Q: The target is an SseB protein N-terminal domain-containing protein from Micromonosporaceae, possibly just one domain of it: MLLIDPEWSDATDDDDTPPAEAVLGEWAEGPDGALGPFRPNPDYRPRFENSPVDPLDAVIRLAMHGDAELDQVLTMLAGSLVEMAFNGDGRPLLALSPDDRLCVLIASSPAHRRQLFAPQWREVTLADLLAALPDDADVLVNPGGPAWVRLAGDFLRTVS

The starting design is a 74-residue minibinder: SLPIEVEDDDTEEDVKRKVLKALRENGIDVEEDDIYVFKGSQRGRFTVGVLYEGIYYAFFIDDNELSLLYRVVE

Backbone model:
């Protein structure tokens, strides 16, 4: 199953095969149709102004448009190394959303990190993230980006 | 959210001055050095940090509106 730049699909008639540069990567398909590991495409190039810069950004954007399920977002997150914001004292940076939800900040790639301010960023797996996440906190992914999401901490722990 | 008129050719510095004006018109007294602007990947989109009374607020600009994303608490 291919992950294709949604901006390429919007800019063309969808009857054409995508060029290699428009493919972010693919999931292996198991014998039962279950999705296996994601393999990034090293030939991917963001050709459009709004093209995703990384696979997690792309999957979140597809989910926002109803073209991917939350399960695909979670599978991508679980298979990704992301950056988490930390204070200068080595503790996770904690923020409040406008509706007063305690959150940590995650950037899916350096391009998203550069739009945010934090004293430190550390690469984390989902397991590292959950170990550092306060019990009552949610996760903001790519806040201020074109495709962002807030994930409930309780939900992430349940499905992990 | 606050209205803010950004132009396609505005630099981060241009947007900083516009944010400063908008905040001061709404009674938020900050200096230019308390405002941090980061250009987003899409035209007309920016992330804006404002240090006010010891708290860091993160906003974004989209569709000529300045909207709160979060504030740092620790």
């Amino acid at each position: 199953m291919l992950l294709i730049d949604p901006e390429w699909s919007d800019a063309t008639d969808d009857d054409d095969t995508p060029p290699a540069e428009a493919v972010l990567g693919e999931w292996a398909e198991g014998p039962d149709g279950a999705l296996g590991p994601f393999r990034p495409n090293p030939d991917y190039r963001p050709r459009f102004e709004n093209s995703p810069v990384d696979p997690l950004d792309a999957v979140i954007r597809l989910a926002m448009h109803g073209d991917a399920e939350l399960d695909q977002v979670l599978t991508m997150l679980a298979g990704s190394l992301v950056e988490m914001a930390f204070n200068g004292d080595g503790r996770p940076l904690l923020a409040l959303s406008p509706d007063d939800r305690l959150c940590v900040l995650i950037a899916s790639s350096p391009a998203h990190r550069r739009q945010l301010f934090a004293p430190q960023w550390r690469e984390v797996t989902l397991a590292d993230l959950l170990a550092a996440l306060p019990d009552d906190a949610d996760v903001l992914v790519n806040p201020g980006g074109p495709a962002w999401v807030r994930l409930a901490g309780d939900f992430l722990r349940t499905v992990s | 959210s606050l209205p803010i008129e950004v132009e396609d050719d505005d630099t981060e510095e241009d947007v900083k001055r516009k944010v400063l004006k908008a905040l001061r018109e709404n009674g938020i007294d900050v200096e230019e050095d308390d405002i941090y602007v980061f250009k987003g990947s899409q035209r007309g989109r920016f992330t804006v940090g404002v240090l006010y009374e010891g708290i860091y607020y993160a906003f974004f600009i989209d569709d000529n509106e300045l909207s709160l994303l979060y504030r740092v608490v620790e």

Where do they meet?

A: Binder R71, V73 and E74 pair their backbone with target L94 and L96, while binder Y70 rests against target A95, L105 and P143. Binder F38 and Y56 meet target Q115 and F117, and a binder loop reaches target E49, N50 and G145. Every structure and outcome here is a computational prediction, with nothing measured.

Q: What does Y56V/Y70R do to the starting binder?

A: Predicted affinity is far lower, so the start remains the running best. The mutant has no reliable docked arrangement. Putting a charge into Y70's nonpolar surroundings is a plausible cause, but shrinking Y56 beside target F117 could contribute.

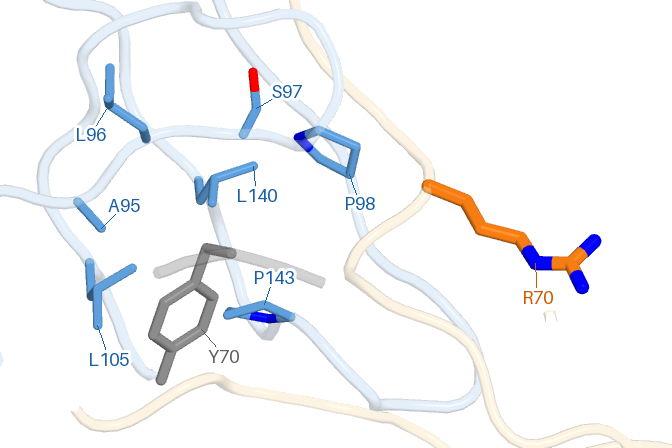
Y70R laid onto the starting pose near target A95, L105 and P143, with the old side chain gray, the new one orange and target residues blue. Here and below, any dashes link polar atoms that lie close in one sampled model; the text counts only contacts that most of the models share.

Q: And S41Y/E74F?

A: The pair is predicted to be tolerated, without benefit, and is not kept. Binder S41 only grazes the target, whereas tyrosine lies against target V53, H112 and P146 and hydrogen-bonds to target D57. Binder F74 keeps the backbone bond to target L94 but stops packing against it. Gain and loss may cancel.

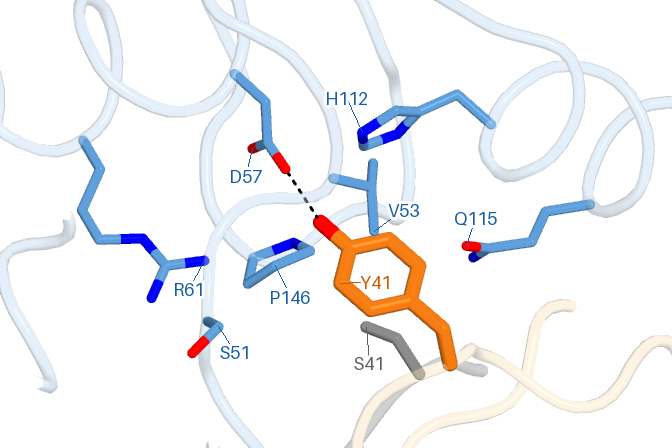
S41Y with target V53, D57, H112 and P146.

Q: How does V72R/V73W fare?

A: It ranks far lower and is dropped. The valines cover target L93 through L96, and the mutant cannot be placed with confidence. A charge and a bulky ring may disturb this largely nonpolar strand pairing, though their effects cannot be separated.

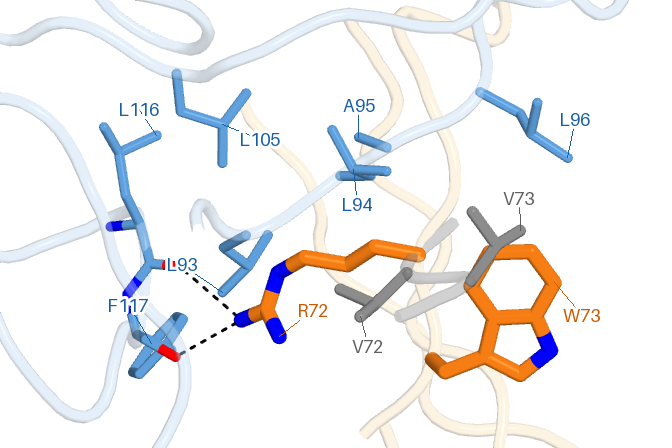
V72R/V73W beside target L93, L94, A95 and L96.

Q: What about T47L/V73Y?

A: This is predicted to be severely damaging, leaving the running best in place. Binder T47 only brushes target Q115 and G144, while V73 bonds to the backbone of target L94. No dependable pose emerges for the mutant. A second aromatic at 73 suggests crowding, without clearing T47L.

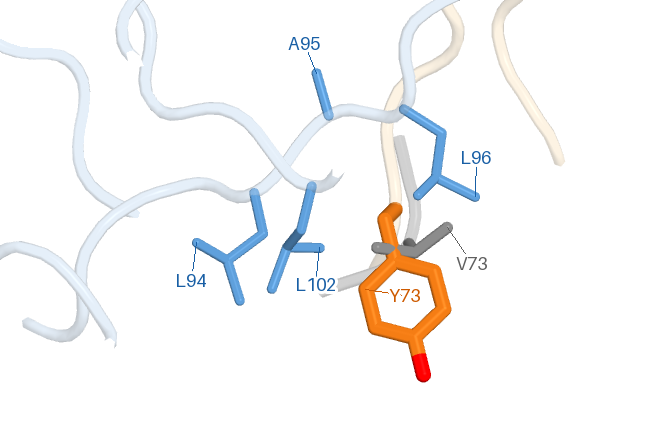
V73Y with target L94, A95, L96 and L102.

Q: What happens with S41D/L69P?

A: The modelled interaction gets much weaker, and neither change stays. Binder S41 scarcely meets the target, but L69 sits in a strand against target G144. The mutant's placement is uncertain. Proline may distort that strand, or aspartate may be repelled by target E49.

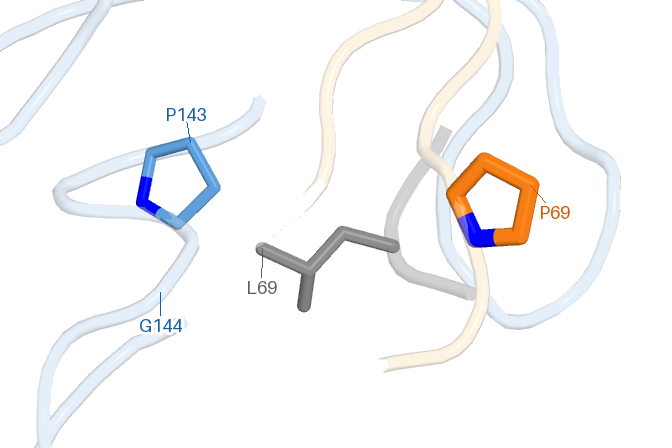
L69P next to target P143 and G144.

Q: And F38R/Y56L?

A: Predicted affinity is far higher, and this becomes the running best. Where F38 simply leans on target Q115, arginine also contacts target F117 and hydrogen-bonds to the backbone of target R114 and L116. Leucine at 56 preserves the F117 contact. Elsewhere, binder K39 bonds to target Q115, and binder T47 and Y70 engage target F117. Arginine's ability to donate to several carbonyls may explain the gain, but the smaller leucine could share the credit.

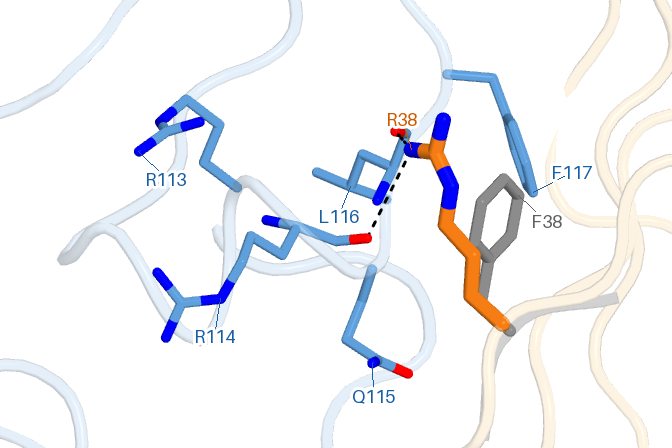
F38R with target R114, Q115, L116 and F117.

Q: What does adding L69I/E74N do?

A: It is predicted to be advantageous, and both changes carry forward. Isoleucine touches target P143 as well as G144. Binder E74 engages only target L94, whereas asparagine hydrogen-bonds with target N87, P92 and L94 and lies against L93. Binder Q42 and R45 gain contacts too, although V73 loses target A95. A short amide probably suits this exposed backbone, but neither change is tested alone.

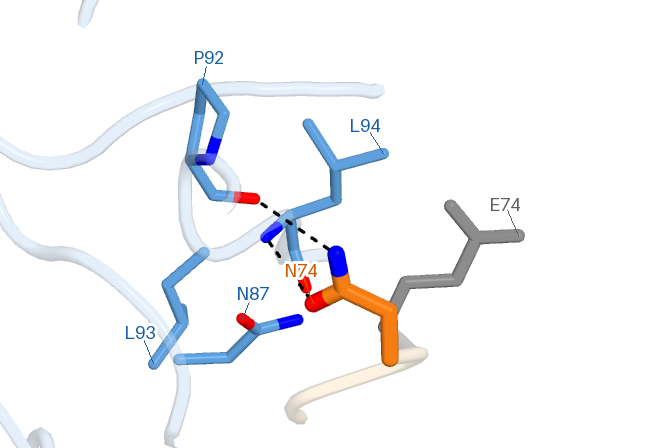
E74N among target N87, P92, L93 and L94.

Q: How about Y36E/R43K/F60L?

A: This mutant ranks higher and takes over as the running best. Binder positions 36 and 60 still touch target F117 and G144, respectively. Lysine keeps the backbone bond to target E49 but loses arginine's salt bridge, and binder Y70 picks up contact with target P143. These contacts do not clearly explain the improvement.

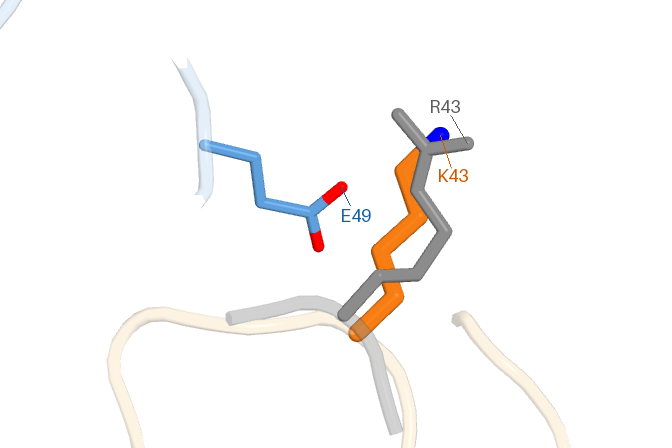
R43K beside target E49.

Q: What comes of E53Q/L56P?

A: The pair is predicted to be harmless but no better, so it is left behind. Binder position 53 has no lasting target contact either way. Proline at 56 gives up leucine's contact with target F117, suggesting that this contact is dispensable here.

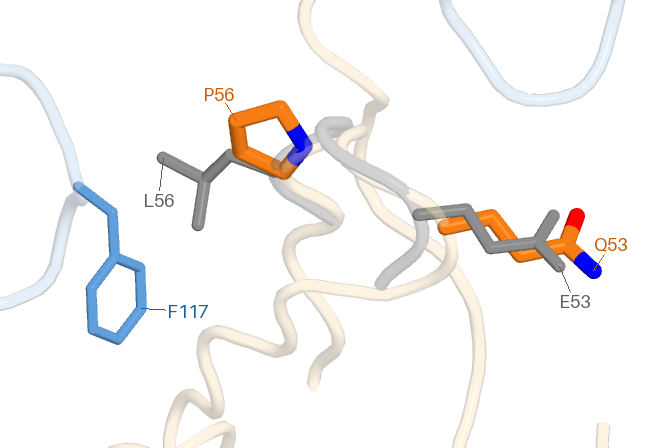
L56P and E53Q, shown with target F117.

Q: And I69E/V73L?

A: Predicted affinity is lower, so the running best stands. Glutamate trades isoleucine's packing against target P143 and G144 for a hydrogen bond to the G144 backbone. Leucine keeps valine's contacts with target L94 and L96. Binder Y70 loses its bond to target F117, and binder R71 its salt bridge with target D100. Either change might shift the strand enough to cause this.

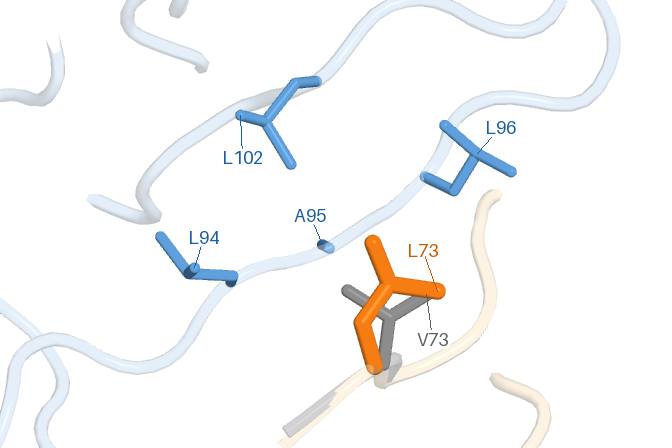
V73L with target L94, A95, L96 and L102.

Q: Where does V48W/Y70M land?

A: It ranks far lower and is discarded. Methionine still reaches target A95 and L105, but lacks tyrosine's contact with target P143 and its bond to the F117 backbone. Binder L60 and L68 also lose contacts. Position 48 only skims target F117 before and after. The missing ring and hydroxyl probably matter, though tryptophan could also strain the binder's fold.

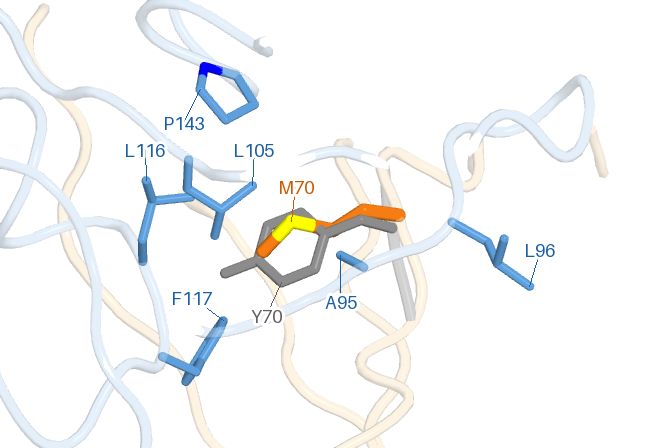
Y70M among target A95, L105, F117 and P143.

Q: What is the effect of G40S/T47Y?

A: Predicted affinity is about unchanged, and the running best stays. Serine hydrogen-bonds to target Q115, which glycine hardly reaches. Tyrosine gives up threonine's bond to the Q115 backbone but extends to target L116, G144 and G145. Meanwhile, binder K39, Q42 and R45 lose contacts, so the new interactions seem merely to replace old ones.

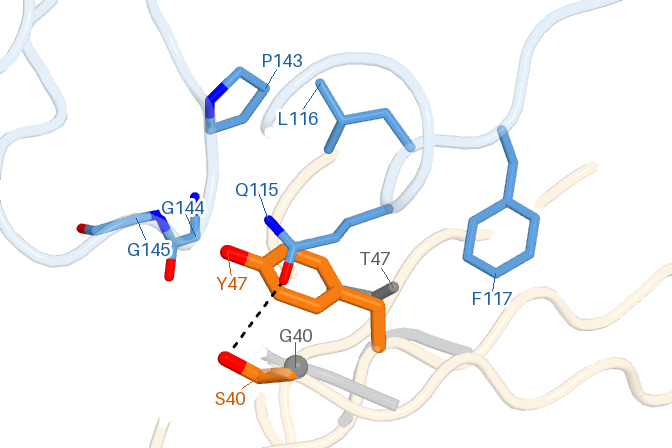
T47Y and G40S with target Q115, L116, F117, G144 and G145.

Q: And V48E/V73N?

A: These changes are predicted to be very harmful and are not retained. Binder V48 has little target contact, while V73 nestles against target L94 and L96. The mutant has no trustworthy pose. Asparagine may be too polar for those leucines, and glutamate may destabilize the binder itself.

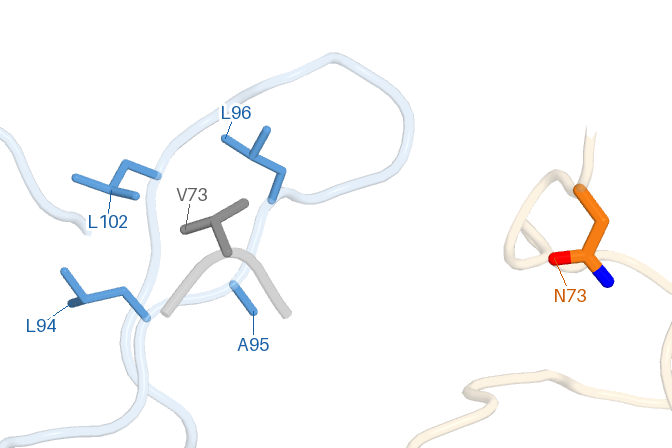
V73N laid onto the running best's pose, near target L94, A95, L96 and L102.

Q: What does R38P/R45L/R71F give?

A: The modelled interaction gets weaker, so the arginines stay. The replacements still pack against the target, but position 38 loses its bonds to target R114 and L116, 45 its bonds to target G144 and G145, and 71 its salt bridge with target D100. Binder Q42 and K43 also lose bonds to target N50 and E49. Packing apparently cannot replace these polar links, though which matters most is unclear.

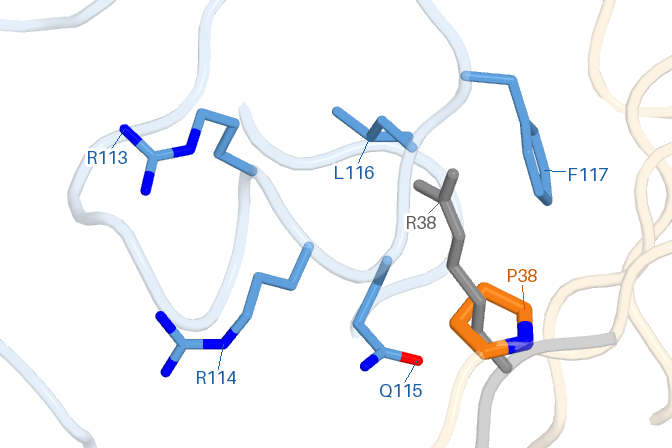
R38P with target R114, Q115, L116 and F117.

Q: How does K43R/T47S compare?

A: It ranks about level and is not adopted. Arginine restores the salt bridge to target E49. Serine keeps threonine's contacts with target Q115 and F117 and adds a bond to Q115, while binder R38 and L68 lose some packing. The extra polar contacts appear to bring little net benefit.

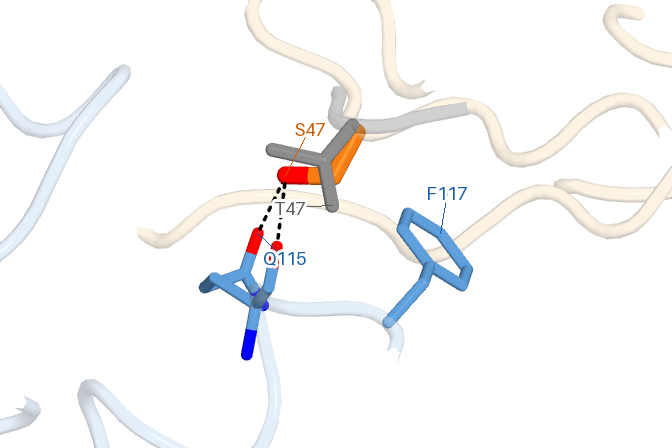
T47S beside target Q115 and F117.

Q: And E36W/K43I/I69W?

A: The set is predicted to be damaging, and the running best holds. Binder positions 36 and 43 keep their contacts with target F117 and E49. Tryptophan at 69 adds target L140 and W148 to isoleucine's partners. However, binder Y70 loses its bond to target F117, R71 its bridge to target D100, and R45 its packing against target P146. The added bulk may displace its neighbours.

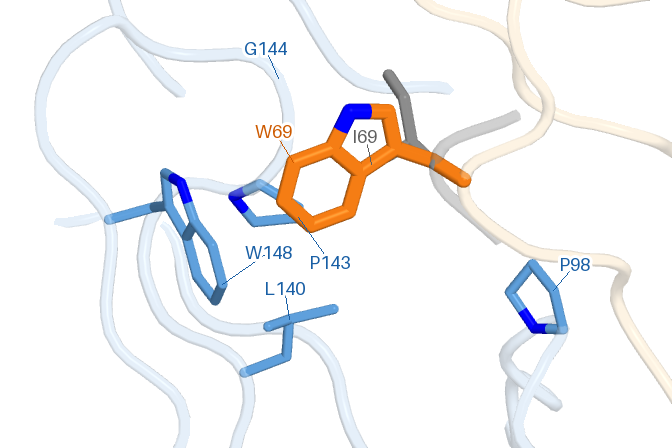
I69W among target L140, P143, G144 and W148.

Q: Which design ranks highest overall?

A: The one carrying Y36E/F38R/R43K/Y56L/F60L/L69I/E74N, which has a confidently modelled interface and far higher predicted affinity than the start: SLPIEVEDDDTEEDVKRKVLKALRENGIDVEEDDIEVRKGSQKGRFTVGVLYEGILYAFLIDDNELSLIYRVVN

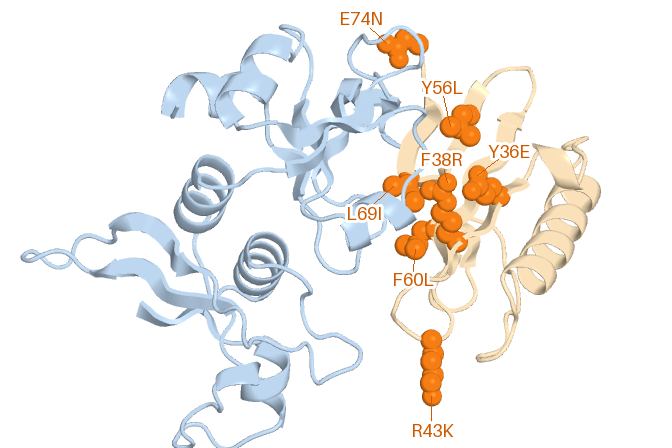
The whole final complex, with the target pale blue, the binder pale orange and side chains that differ from the start as orange spheres.

Q: So what does this target want from a binder?

A: Because the changes come in groups, preferences at single positions are inferences. The predictions favor a binder strand paired with target L94 and L96. Along it, they favor a moderate aliphatic side chain at 69, tyrosine at 70 for both packing and hydrogen bonding, arginine at 71 facing target D100, small nonpolar valines at 72 and 73, and a short amide at 74.

They also favor hydrogen-bond donors aimed at exposed target backbone: binder R38 at target R114 and L116, binder R45 at target G144 and G145, and a small hydroxyl side chain at binder 47 beside target Q115, though tyrosine is tolerated there. Binder 56 can give up its contact, and 43 accepts lysine or arginine.

The predictions disfavor mutants with proline, glutamate or tryptophan at 69, a replacement for Y70, aromatic or polar residues at 73, bulk or charge at 48, or nonpolar substitutes for the arginines at 38, 45 and 71 together. Extra contacts bring no predicted gain when they come at the expense of the existing hydrogen-bond network.